# Designing a minibinder for a Desulfovibrionaceae methyltransferase

The target is a methyltransferase family protein from Desulfovibrionaceae.

Target sequence: MAQHFKRFSEGRLDDARILRTLGIGQGLTVVDGGCGNGYMAMLFRDAVGTAGTVYAVDVNEQYIGELRAENQSGNLIPLVADMVEGTTLPDGCADVVYMSTVLHLFSPEQLDRLASEVRRLLVPGGLFGVVEFDKRADWFGPPISHRHTPEELRAALPFTPVTMAYVADYFYLQVFRA

Starting binder sequence: MTELEKVYKEYFEHVLKKIRENPGASLEKKAEAVAWMLSEDPPAFLELYRNADEETKGELREIIEAALKR

All structures and binding changes here are computed predictions, not measurements.

1. What does L to P at position 4, in the binder's first helix, do? Predicted affinity is about the same. Leucine rests against the target's L105, while proline only grazes L105 and V59. That contact appears dispensable, and proline may be tolerated because it is so near the start of the helix. The starting design remains the incumbent.

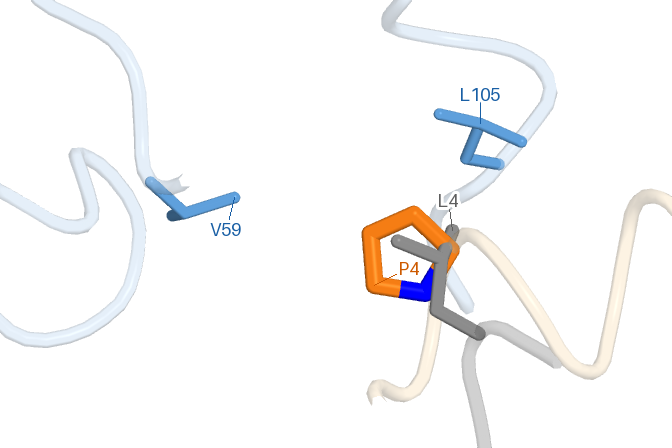
L to P at position 4, with the old side chain gray, the new one orange and target residues V59 and L105 blue. These views use one predicted model apiece and draw its polar contacts as dashes; the text goes by what most predictions agree on, which may be fewer bonds.

2. Does K to N at position 18, farther along that helix, matter? Predicted affinity hardly moves, so the edit is dropped. Lysine lies against the target's D138 and W139, whereas the shorter asparagine just reaches D138. Binder residues I19, N22 and A25 also lose W139, but a new hydrogen bond to it from the binder's E32 may compensate.

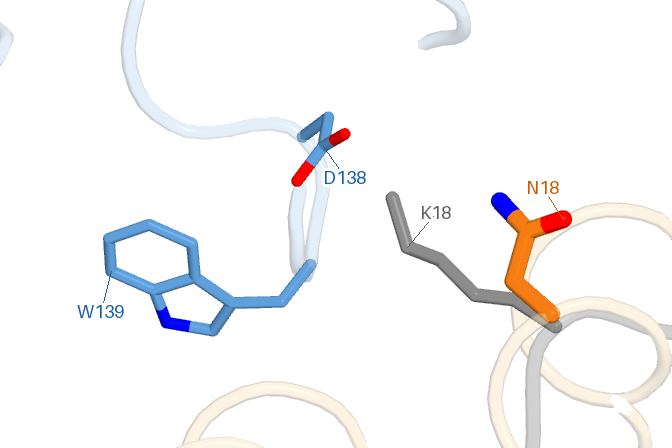
K to N at position 18, beside target residues D138 and W139.

3. What about M to F at position 37, in the second helix? Predicted affinity is far higher, and this mutant becomes the incumbent. Neither side chain makes lasting contact with the target, so the effect seems indirect, perhaps through packing within the binder. Elsewhere, the binder's V7 meets target H146, its W36 meets target F133, and its H14 hydrogen-bonds to the backbone of target G141, while its L4 and I19 lose contact.

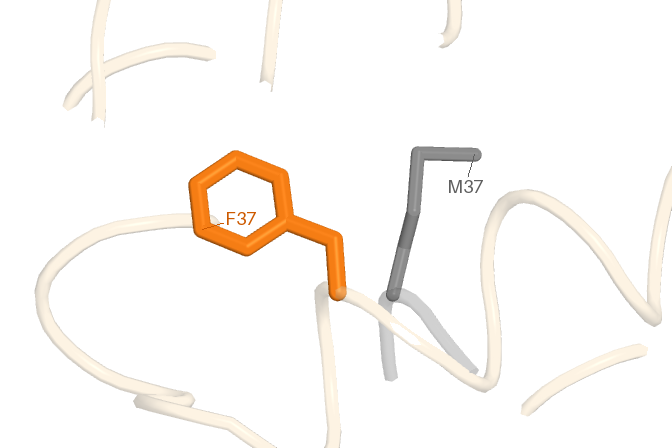
M to F at position 37, with no target residue near enough to draw.

4. How does V to W at position 7, in the first helix, fare? The mutant is predicted to bind far more weakly and is discarded. Valine touches the target's H146. Tryptophan hydrogen-bonds to it and reaches H104 and L105 too, but the binder's Y11 and H14 lose their hydrogen bonds to the target backbone, and its Y8 leaves target L105. The large ring probably displaces its neighbours.

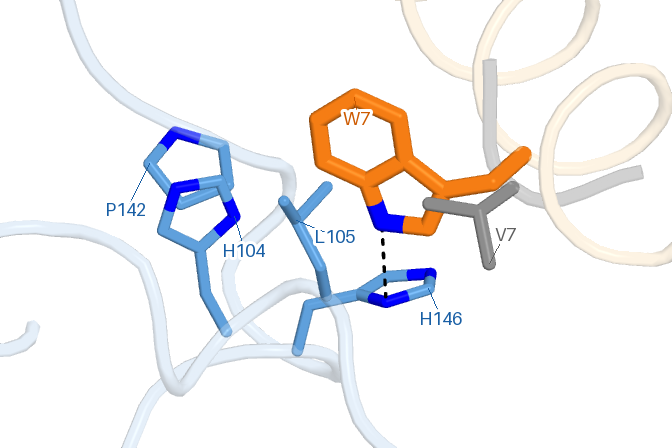
V to W at position 7, among target residues H104, L105, P142 and H146.

5. What follows from K to V at position 30, in the second helix? Predicted affinity decreases, and lysine stays. Valine sits against the target's W139, which lysine only brushes, but the binder's H14 loses its hydrogen bond to target G141. Valine branches close to the backbone and suits helices poorly, which may outweigh the added contact.

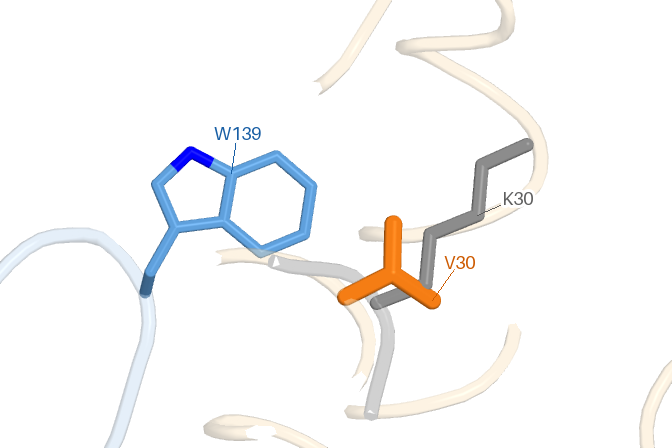
K to V at position 30, beside target residue W139.

6. And K to L at position 18? Predicted affinity is essentially unchanged, as is the incumbent. Lysine now forms a salt bridge with the target's D138 and a hydrogen bond to its backbone. Leucine gives these up and keeps only target W139, suggesting that the charge pair adds little. The binder's H14 again loses its bond to target G141, so that loss alone need not be costly.

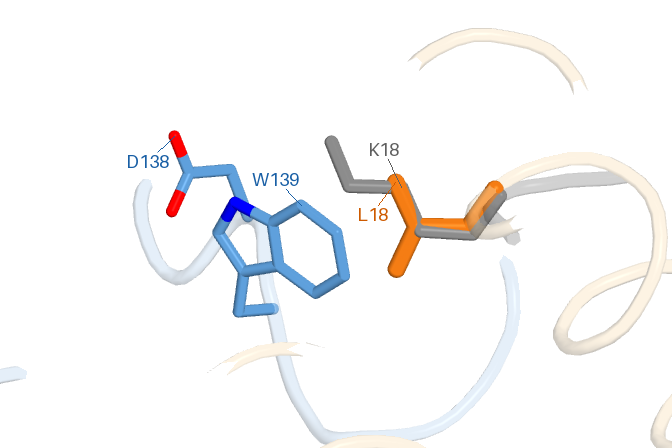
K to L at position 18, near target residues D138 and W139.

7. Does P to I at position 42, in the third helix, make a difference? The mutant is predicted to bind about as tightly, and proline stays. Both side chains meet the target's F5, which seems to accept either nonpolar surface.

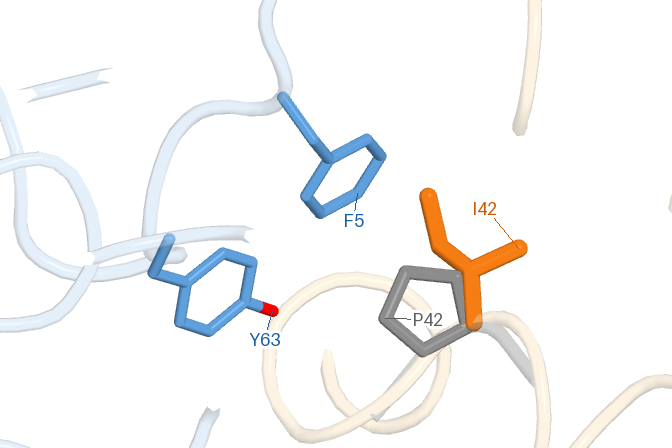
P to I at position 42, with target residues F5 and Y63.

8. What happens with E to L at position 40, in the second helix? Predicted affinity increases, giving a new incumbent that carries F37 and L40. Glutamate skims the target's Y63, T101 and H104, and leucine skims these plus L105. An uncharged side chain may be easier to shield from water beside this partly nonpolar patch. The gain could also be indirect: the binder's W36 trades target F133 for a hydrogen bond to the backbone of target G141, and its L68 reaches target F5.

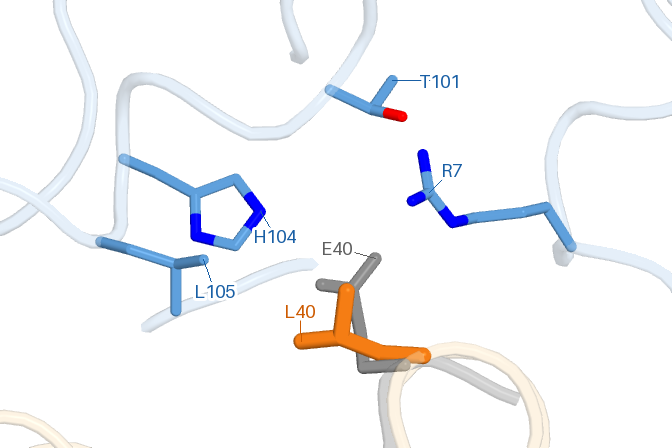
E to L at position 40, with target residues R7, T101, H104 and L105.

9. Where does V to Q at position 7 lead? Predicted affinity is much lower, so valine is kept. Glutamine retains the target's H146, adds L105 and hydrogen-bonds to the L105 backbone, while the binder's H14 slips off target P142. These contacts do not readily explain so large a drop. Together with the tryptophan mutant, it suggests that this position needs a small nonpolar residue.

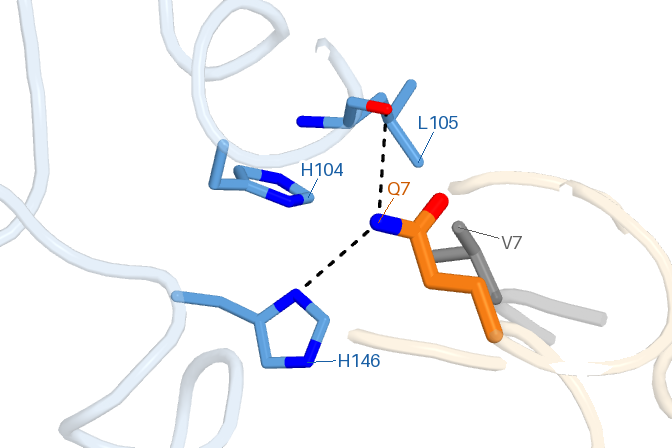
V to Q at position 7, near target residues H104, L105 and H146.

10. What is the effect of Y to W at position 11, in the first helix? Predicted affinity decreases sharply, and the incumbent stands. Tyrosine nestles among the target's H104, L105, P142, P143 and H146, hydrogen-bonding to both the side chain and the backbone of H104. Tryptophan bonds to the backbone of target G141 instead and loses L105 and H146. The binder's H14 and K18 lose hydrogen bonds too. The site appears matched to tyrosine's shape and hydroxyl group.

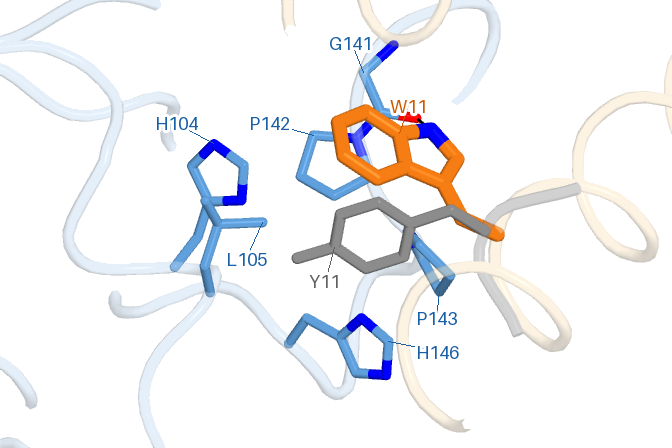
Y to W at position 11, among target residues H104, L105, G141, P142, P143 and H146.

11. How about S to W at position 39, in the second helix? Predicted affinity stays about level, and the edit is not kept. Serine contacts the target's R7 and F8 and hydrogen-bonds to the F8 backbone. Tryptophan instead lies along target F5, K6 and R7, and this broader surface may offset the lost bond.

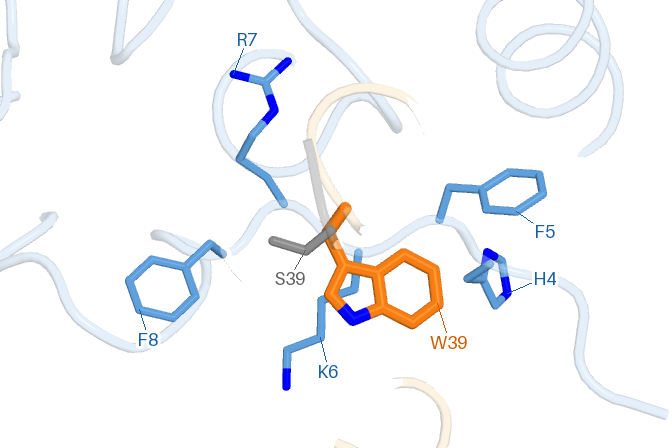
S to W at position 39, alongside target residues H4, F5, K6, R7 and F8.

12. Does K to I at position 29, also in the second helix, shift anything? The mutant's predicted affinity is similar, so lysine remains. Both residues lean on the target's W139, suggesting that lysine contributes through its hydrocarbon stem more than its charge.

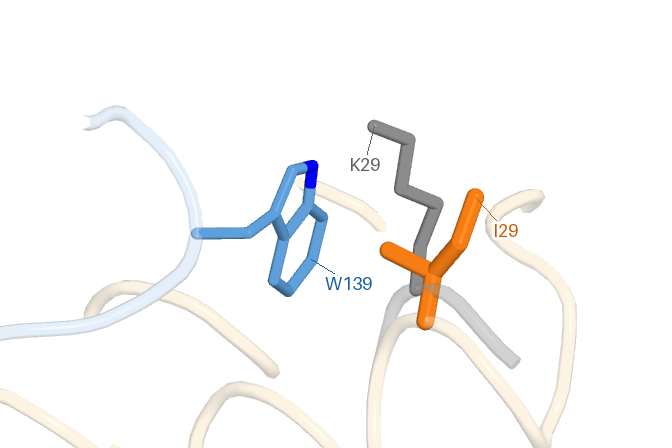
K to I at position 29, beside target residue W139.

13. What comes of E to I at position 10, in the first helix? There is no clear change in predicted affinity, and the incumbent holds. Glutamate touches and hydrogen-bonds to the target's H146, while isoleucine makes only glancing contact with H146 and P143. The bond seems to be worth little, perhaps because water competes for it.

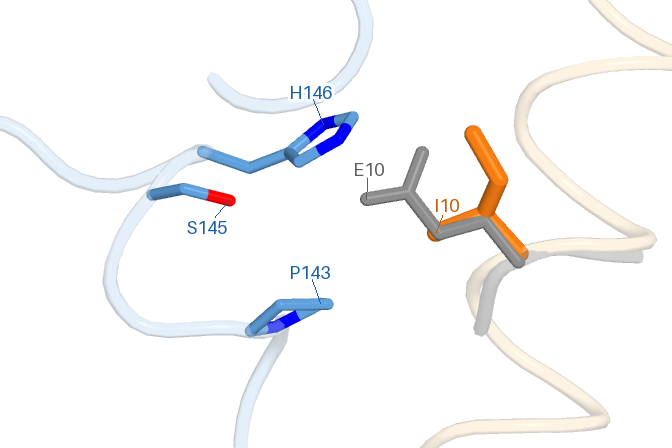
E to I at position 10, near target residues P143, S145 and H146.

14. How does L to D at position 38, in the second helix, compare? This mutant is predicted to bind more weakly and is set aside. Leucine lies against the target's F5, but aspartate finds no stable partner. The binder's P42 also loses target F5, and its A35 loses target F8. Despite some new contacts elsewhere, a short charged group seems a poor match for these aromatic rings.

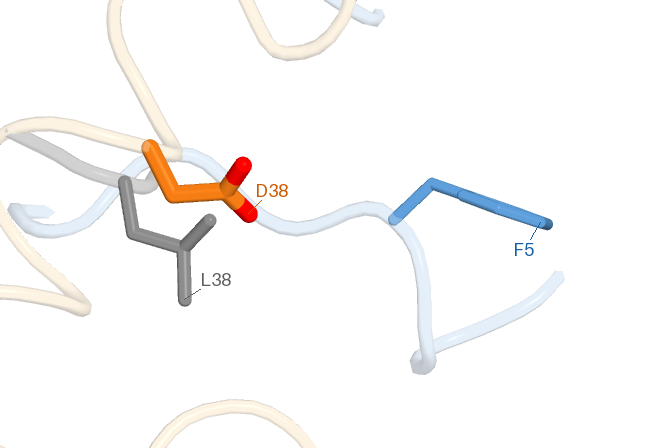
L to D at position 38, with target residue F5.

15. What does K to V at position 30 do now that the binder carries L40? Predicted affinity is again lower, and lysine is retained. This time both side chains merely brush the target's W139. The binder's A33 loses that residue, and its H14 loses target G141 and P142. A penalty in both backgrounds fits the idea that valine disturbs the helix.

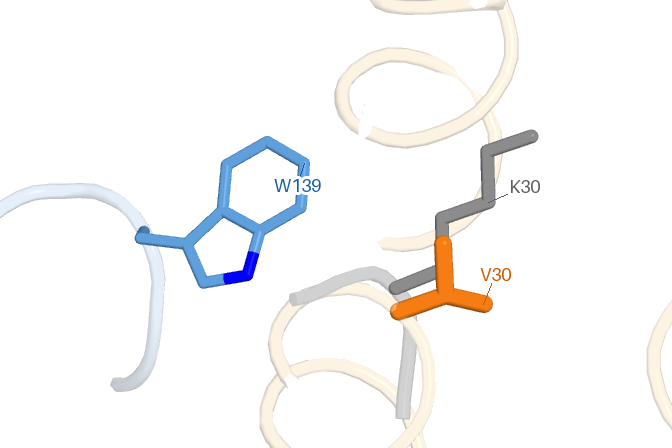
K to V at position 30, shown with target residue W139.

16. And Y to L at position 11? The mutant is predicted to bind much more weakly, so tyrosine stays. Leucine keeps the target's P142 and P143 but loses H104, L105 and H146, and its side chain cannot form hydrogen bonds. As with tryptophan, nonpolar bulk apparently cannot replace a ring that delivers a hydroxyl group to target H104.

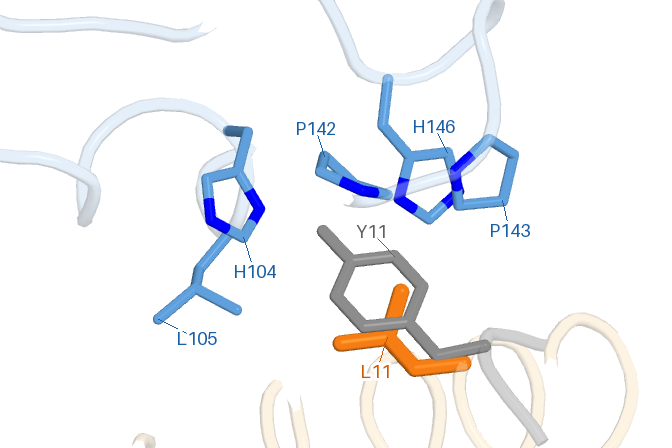
Y to L at position 11, among target residues H104, L105, P142, P143 and H146.

The best design overall combines M to F at position 37 with E to L at position 40. Its interface is modelled with confidence, and its predicted affinity is far higher than that of the start.

Final binder sequence: MTELEKVYKEYFEHVLKKIRENPGASLEKKAEAVAWFLSLDPPAFLELYRNADEETKGELREIIEAALKR

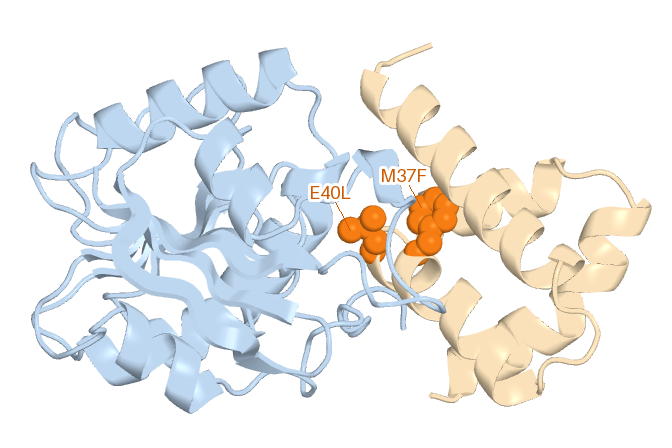
The final complex, with the target pale blue, the binder pale orange and the side chains that differ from the start as orange spheres.

The predictions favor a binder whose first helix places tyrosine at position 11, hydrogen-bonded to target H104, and a compact valine at position 7 against target H146. In the second helix, they favor phenylalanine at 37 and leucine at 40, although neither has much direct contact, along with a nonpolar residue at 38 for target F5 and lysine over valine at 30. The binder's W36 spans target F8 and F140 through P142 and looks central, but no edit tests it.

Binder positions 4, 10, 18, 29, 39 and 42 tolerate the replacements tried. The predictions argue against larger or polar residues at 7, replacing the tyrosine at 11, valine at 30 and a negative charge at 38, even when such an edit adds contacts.